Side-chain replacements in a minibinder against a Clostridium protein

The target was a carboxypeptidase regulatory-like domain-containing protein from Clostridium, or possibly one domain of it: MQNEKKKSIILYGSNLKCSKMCKVDIVVNNKRTTIIKGNVYNTDHSPLVGAAIEVKEINCETNRFKILGYCFTDYRGEYAFSLNPSWEMRYEILIYSPLIKF

The starting design was a 92-residue minibinder: MEEEVKKIFVEKLKNSEVLKKKDLRIFSVEVDKIEEEENGYNAFLFGARAIINGIKTVINSVLEIENGKVILYVALYFKKDGKIKAIPFIIQ

The two are predicted to dock like this:
């Protein structure tokens, strides 16, 4: 059994209300469960806390898509999610950058 | 539509396994964006302010409605000892 794939993605953004999006295309060449991990930073390299990570599955031939789900960055700006990838699909990560004030 | 989104958000939080046994008081809720889909929508609710068991908490969430199925993605943020803590969960 090949090792479970882990992919680290570092994304940069700013604290803008739902207006900042970063797109990262992910191509997975096997059908094994894949854990995607990453960090989101402000431009000054501080963690971007509370960002929503939207995961899209996109058909490579038709460009039709569906949203697989969401997760959020923690206090370190860190996120993680799992995929069950298909060979004909690409995966896109979109970041919604909220303002968090205490 | 925003008022219905807020109502669903509050009801789902209050009845969730994570929060049903806690003293949850929500002070403000804003709907930042609604993205319409073929058979539903996704609503983004960032920065909702609450007190949960006496702890000031910020709630970020996405409300997904598709074919009548409701999913609420939630992250709770609060301070403890000068540090921000985060508790994520999903309500279906």
């Amino acid at each position: 059994m090949q090792n479970e794939k882990k992919k680290s993605i570092i994304l940069y953004g700013s604290n803008l209300k739902c207006s900042k999006m970063c797109k990262v295309d992910i191509v997975v060449n096997n059908k094994r469960t894949t854990i995607i991990k990453g960090n989101v930073y402000n431009t000054d390299h501080s963690p971007l806390v509370g960002a929503a990570i939207e995961v899209k599955e996109i058909n490579c031939e038709t460009n039709r898509f569906k949203i697989l789900g969401y997760c959020f960055t923690d206090y370190r700006g860190e996120y993680a999610f799992s995929l069950n990838p298909s060979w004909e699909m690409r995966y896109e990560i979109l970041i919604y950058s909220p303002l968090i004030k205490f | 539509m925003e008022e219905e989104v807020k109502k669903i958000f509050v009801e789902k939080l209050k009845n969730s396994e994570v929060l049903k046994k806690k003293d949850l008081r929500i002070f403000s809720v804003e709907v930042d964006k609604i993205e319409e889909e073929e058979n539903g929508y996704n609503a983004f609710l960032f920065g909702a302010r609450a007190i949960i068991n006496g702890i000031k908490t910020v709630i970020n969430s996405v409300l997904e409605i598709e074919n009548g199925k409701v999913i609420l993605y939630v992250a709770l943020y609060f301070k403890k000892d000068g540090k921000i803590k985060a508790i994520p969960f999903i309500i279906q």

The binder laid its strands across a target surface formed by strand residues, including Gly50, Tyr70, Phe72 and Tyr96, and by loops carrying Pro98, Ile100 and Phe102. Charged groups such as Glu54 lay beside these aromatic and aliphatic ones. All structures and outcomes here were computed, and none was confirmed by experiment. Each design was made from the best one so far, called the parent.

The first design, F44V, replaced a ring on binder strand 2 that lay against the target's Tyr70 and Tyr96. Predicted binding was impaired. The complex could not be modelled reliably; a short, branched valine probably could not reach the tyrosines as the ring had.

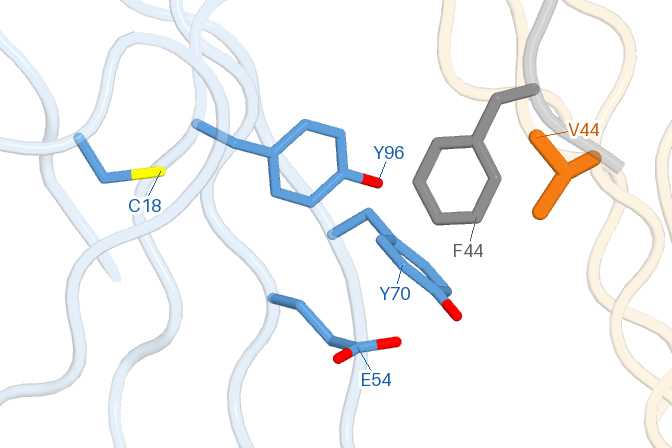
F44V near target Tyr70 and Tyr96, with the old side chain in gray, the new one in orange and target residues in blue. The close-ups each come from a single predicted structure, whose polar contacts are dashed; only those that persist from model to model count as bonds in the text.

In E30Q+V58N+Y73L, the binder's Glu30 had formed a salt bridge with target Lys17, Val58 had touched Phe102, and Tyr73 had covered Gly69, Tyr70 and Phe72. According to the prediction, this variant bound far worse than the parent. No dependable binding mode emerged. Losing a charge, a nonpolar contact or an aromatic ring could each have contributed.

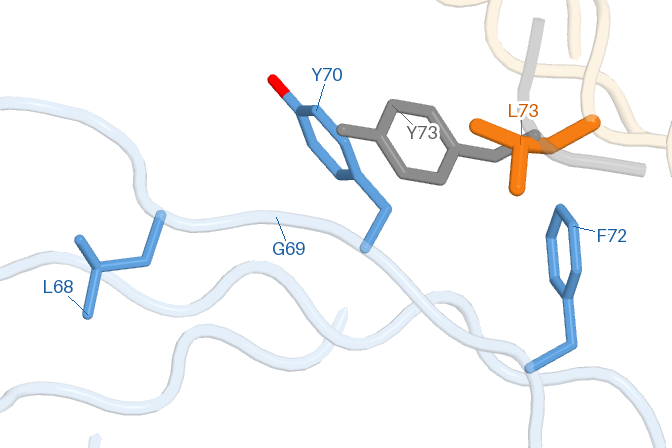
Y73L with target Leu68, Gly69, Tyr70 and Phe72.

F46W+S61R+V74G changed the binder's Phe46, which rested on target Ala52, Tyr96 and Pro98, along with Ser61 and Val74, which only grazed Phe72. The binder was now expected to bind much less readily, and its placement was uncertain. The larger side chains may have crowded the interface, or glycine may have loosened strand 4.

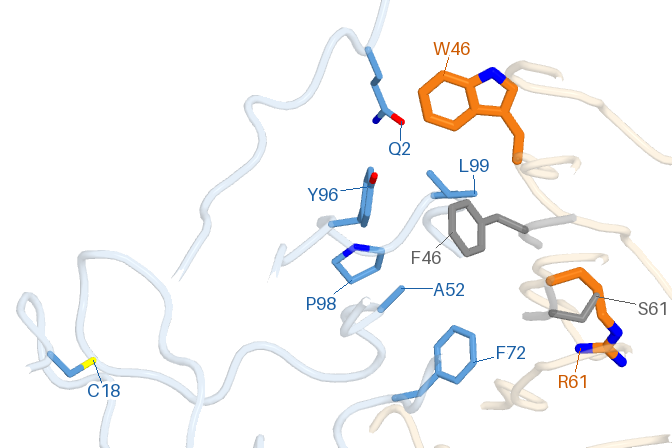
F46W and S61R among target Ala52, Phe72, Tyr96 and Pro98.

Y77N replaced a strand 4 tyrosine that touched target Val49, Gly50, Ile100 and Phe102 and hydrogen-bonded to the Thr73 backbone. Predicted affinity was essentially unchanged. Asn77 reached only Ile100, and hydrogen bonds to Tyr70 and Tyr96 were lost elsewhere. However, the binder's Val58 and Ile84 gained contact with Ile100, and Asn60 with Pro98, which may have compensated. The parent was retained.

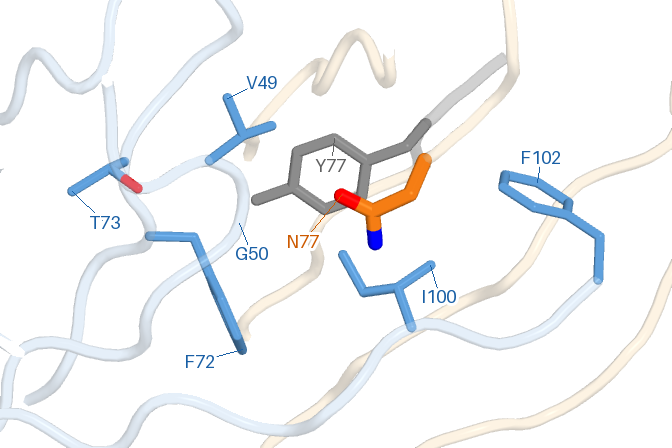
Y77N with target Val49, Gly50, Thr73, Ile100 and Phe102.

F44M+Y77H+F78L revisited the binder's Phe44, against target Tyr70 and Tyr96, and Tyr77, beside Gly50 and Ile100, and also changed Phe78, which brushed Phe102. This variant was predicted to bind about as well as the parent, which stayed in place. Met44 kept Tyr96, His77 kept Gly50 and Ile100, and Leu78 remained peripheral. Methionine's length may have preserved a contact beyond valine's reach.

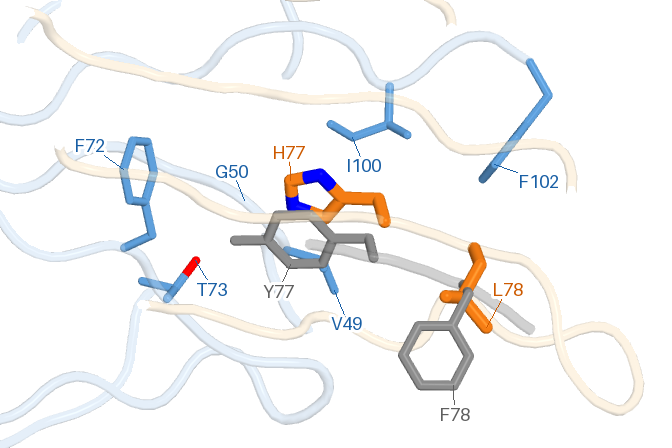
Y77H and F78L near target Gly50, Ile100 and Phe102.

F46L exchanged the binder ring lying on target Ala52, Tyr96 and Pro98 for an aliphatic side chain. Modelled binding was preserved, and the parent stood. Leu46 touched Cys18 and Pro98, while the binder's Lys33 moved against Tyr96 and hydrogen-bonded to it. A medium-sized nonpolar residue apparently sufficed here.

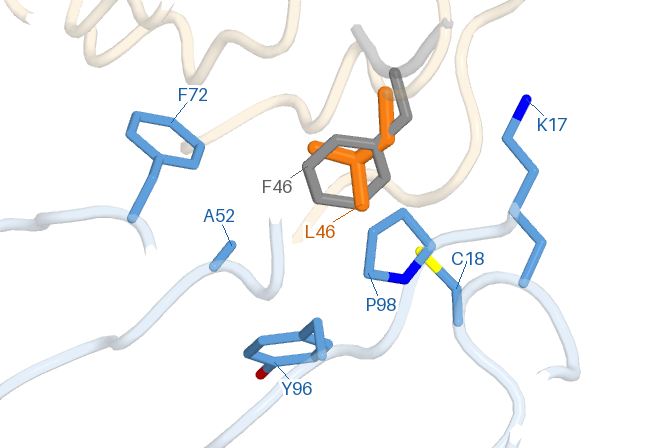
F46L with target Cys18, Ala52, Tyr96 and Pro98.

E30K+F44V+I84V reversed the binder charge paired with target Lys17, shortened the side chain facing Tyr70 and Tyr96, and trimmed Ile84, which touched Tyr75 and Phe102. In the prediction, it bound worse than the parent. Neither Lys30 nor Val44 held a consistent contact, Val84 kept only Phe102, and hydrogen bonds to Tyr70 and Tyr96 disappeared. F44V had been unfavorable alone, so the other replacements need not have been harmful.

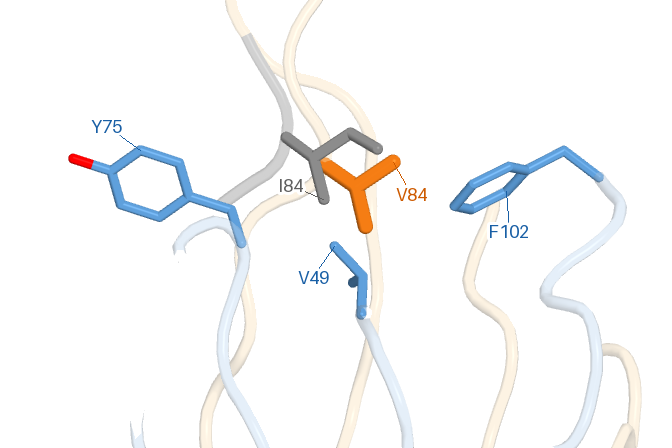
I84V with target Val49, Tyr75 and Phe102.

A75V enlarged a small strand 4 residue that sat directly against the target's Phe72. The binder was now predicted to bind far less readily. The model could not settle on a complex. Alanine presumably let the strand lie close to the ring, leaving little room for valine's extra methyl groups.

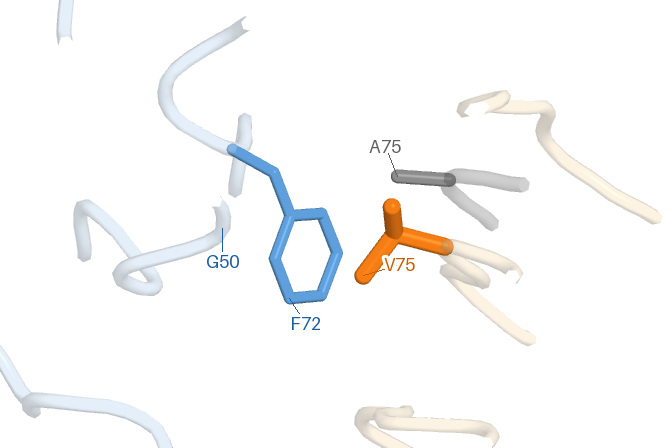
A75V beside target Gly50 and Phe72.

F44M+V58R+A86H altered the binder residues touching, respectively, the target's Tyr70 and Tyr96, its Phe102 and its Asp74. Computed affinity showed no real change. Met44 again held Tyr96, His86 stayed against Asp74, and Arg58 lay along Ile100 and Phe102 with a hydrogen bond to the Lys101 backbone. These added contacts brought no net advantage, so the starting design remained the parent.

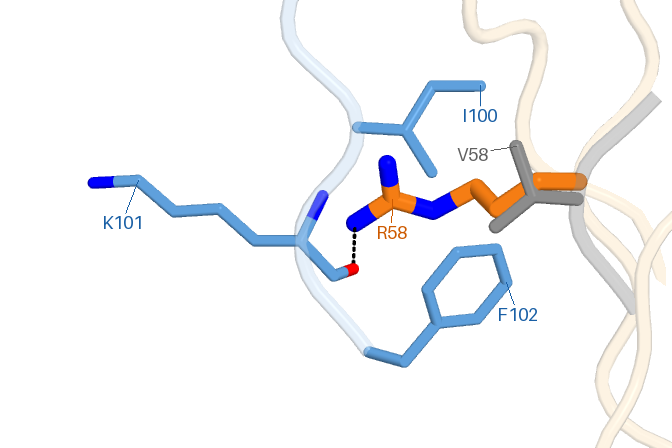
V58R with target Ile100, Lys101 and Phe102.

N60Y replaced a strand 3 asparagine that touched target Phe72 and hydrogen-bonded to the Gly50 backbone. This variant was predicted to be a far stronger binder, and it became the parent. Tyr60 lay against Gly50, Phe72, Pro98 and Ile100 and hydrogen-bonded to the backbone of Ile100 and Phe102. The ring probably filled a nonpolar space that asparagine could not, while its hydroxyl suited the exposed loop backbone. The whole binder shifted, too: its Glu30 met Leu99 and Ile100, Asp32 formed a salt bridge with Lys20, Phe44 left both tyrosines, and Asn42 lost its bond to Tyr70.

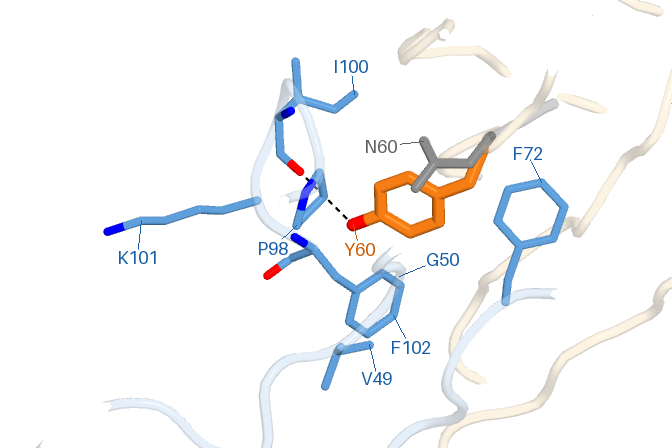
N60Y with target Gly50, Phe72, Pro98, Ile100 and Phe102.

E35R+Y77N+F78Y came next. In the new parent, binder Glu35 lay close to the like-charged target Glu54, paired with Lys56, touched Ile67 and hydrogen-bonded to Tyr96. Tyr77 touched Val49, Asp74 and Phe102 and bonded to the Thr73 backbone, while Phe78 skimmed Phe102. Predicted binding was improved, and all three replacements were carried forward. Arg35 formed a salt bridge with Glu54 and kept Ile67, though it now sat near the like-charged Lys56. Asn77 touched only Phe102, and Tyr78 stayed marginal. Pairing with Glu54 was a plausible source of the gain, but E35R was never tested alone.

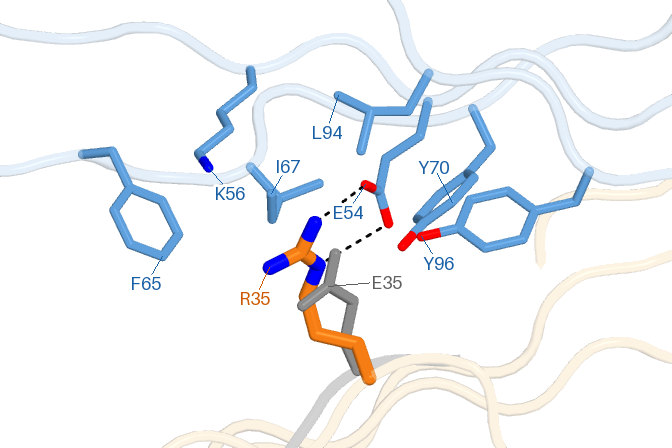
E35R with target Glu54, Lys56, Ile67 and Tyr96.

I34M+Y60T+K79L changed the binder's Ile34, against target Tyr70 and Tyr96; Tyr60, between Phe72 and the loop around Ile100; and Lys79, at the fringe of Phe102. According to the prediction, this variant bound worse than the parent. Met34 kept both tyrosines and Leu79 made no lasting contact, while Thr60 retained only Phe72. Losing the ring and its backbone hydrogen bonds was the likeliest cause, consistent with the effect of N60Y alone.

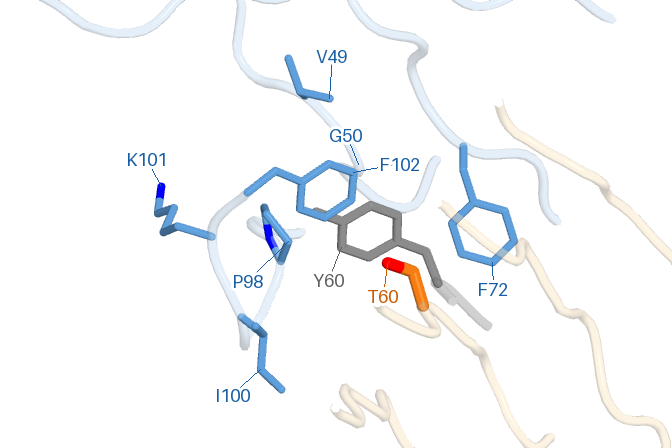
Y60T with target Gly50, Phe72, Pro98, Ile100 and Phe102.

In L45I+V62K+Y78H, the binder's Leu45 had touched target Leu99, Val62 had rested on Tyr70 and Phe72, and Tyr78 had just reached Phe102. The binder was now expected to bind much less readily. Ile45 and His78 behaved like their predecessors. Lys62 lay against Tyr70 and hydrogen-bonded to it but lost Phe72, and the binder's Tyr73 and Arg35 left Gly69 and Ile67, respectively. A long, charged side chain probably suited this aromatic patch poorly, although V62K was not isolated.

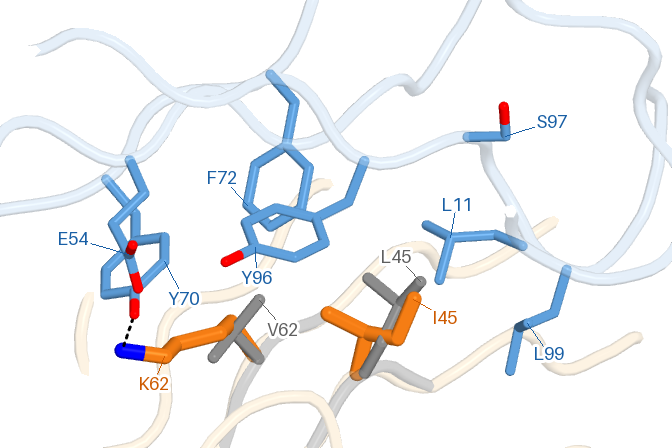
V62K and L45I near target Tyr70, Phe72 and Leu99, with the old binder superimposed on the new pose.

A48Y+A75V+I84N replaced the binder's Ala48, which hardly reached target Ile100; Ala75, against Phe72; and Ile84, against Tyr75 and Phe102. The computed result was a loss in affinity. Tyr48 added no substantial contact, Val75 still touched Phe72, and Asn84 kept Tyr75 but lost Phe102. Valine could be accommodated in this complex, unlike in the starting design, but crowding at 75 or the polar residue at 84 may have been costly.

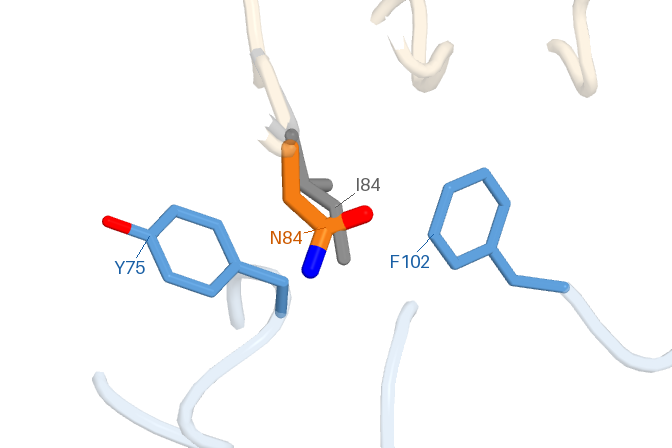
I84N with target Tyr75 and Phe102.

A48N put an amide in place of the binder alanine at the edge of target Ile100. The variant was predicted to be about as effective a binder as the parent, which was kept. Asn48 also made only glancing contact, suggesting that this position contributed little to the interface.

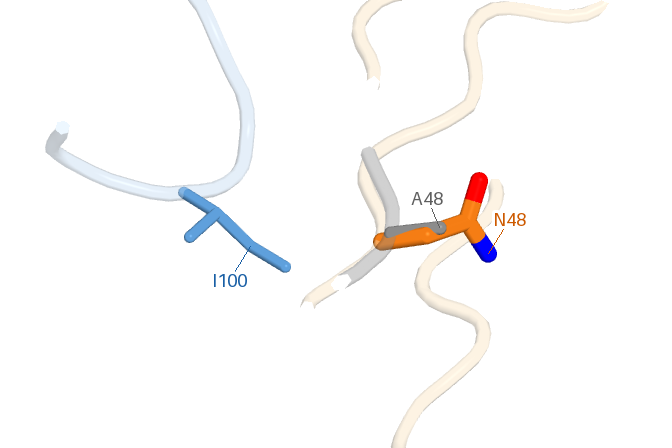
A48N beside target Ile100.

L45F enlarged the strand 2 leucine that touched the target's Leu99. Predicted binding was preserved, and the replacement was not adopted. Phe45 instead met Ala52, Phe72, Tyr96 and Pro98, while the binder's Ile34 gained a backbone hydrogen bond to Tyr96 and Arg35 pressed against Glu54. The contacts did not explain why this broader engagement brought no gain.

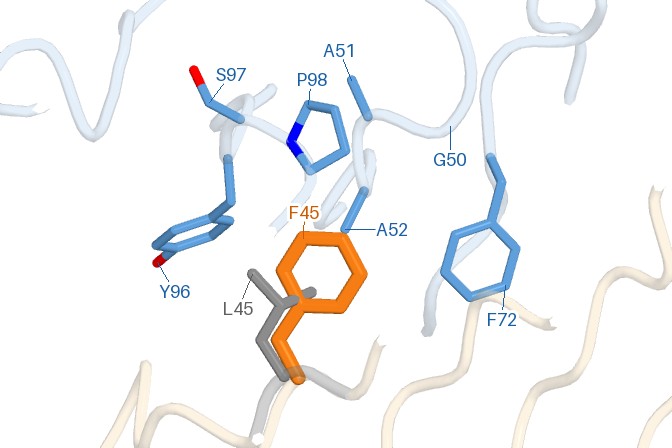
L45F among target Ala52, Phe72, Tyr96 and Pro98.

The best design overall was N60Y+E35R+Y77N+F78Y, with a confidently modelled interface and far better predicted binding than the start: MEEEVKKIFVEKLKNSEVLKKKDLRIFSVEVDKIREEENGYNAFLFGARAIINGIKTVIYSVLEIENGKVILYVALNYKKDGKIKAIPFIIQ

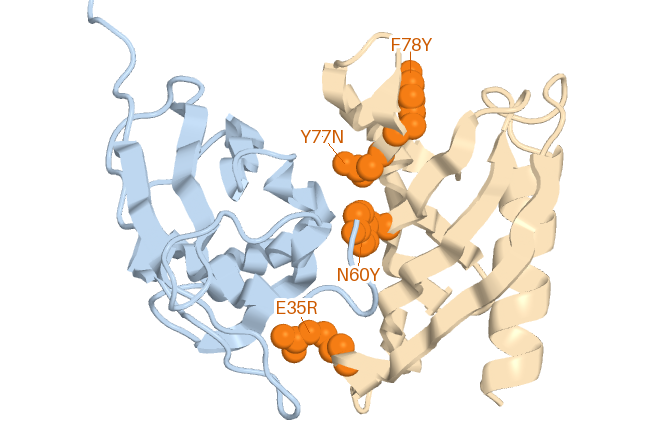
The final complex, with the target in pale blue, the binder in pale orange and side chains that differ from the start as orange spheres.

The predictions favored, above all, a tyrosine at binder position 60, bridging the target's Phe72 and the loop around Ile100 while hydrogen-bonding to that loop's backbone. Around Phe72 and Tyr70 they favored close, largely nonpolar contact: alanine at 75 and, on the evidence of combined replacements, valine at 62 and tyrosine at 73. In the final model, binder Ile34 also covered Tyr70 and Tyr96, and Val58 and Ile84 flanked Phe102. Arginine at 35, opposite Glu54, belonged to a favorable combination, though its own share was unresolved.

Binder positions 45, 48 and 77, and 46 in the starting pose, tolerated the single replacements tried, and extra contacts did not by themselves raise predicted affinity. The predictions argued against added bulk at 75 and, in the starting pose, valine at 44. Less directly, they argued against a small residue at 60, a lysine at 62 and a polar residue at 84.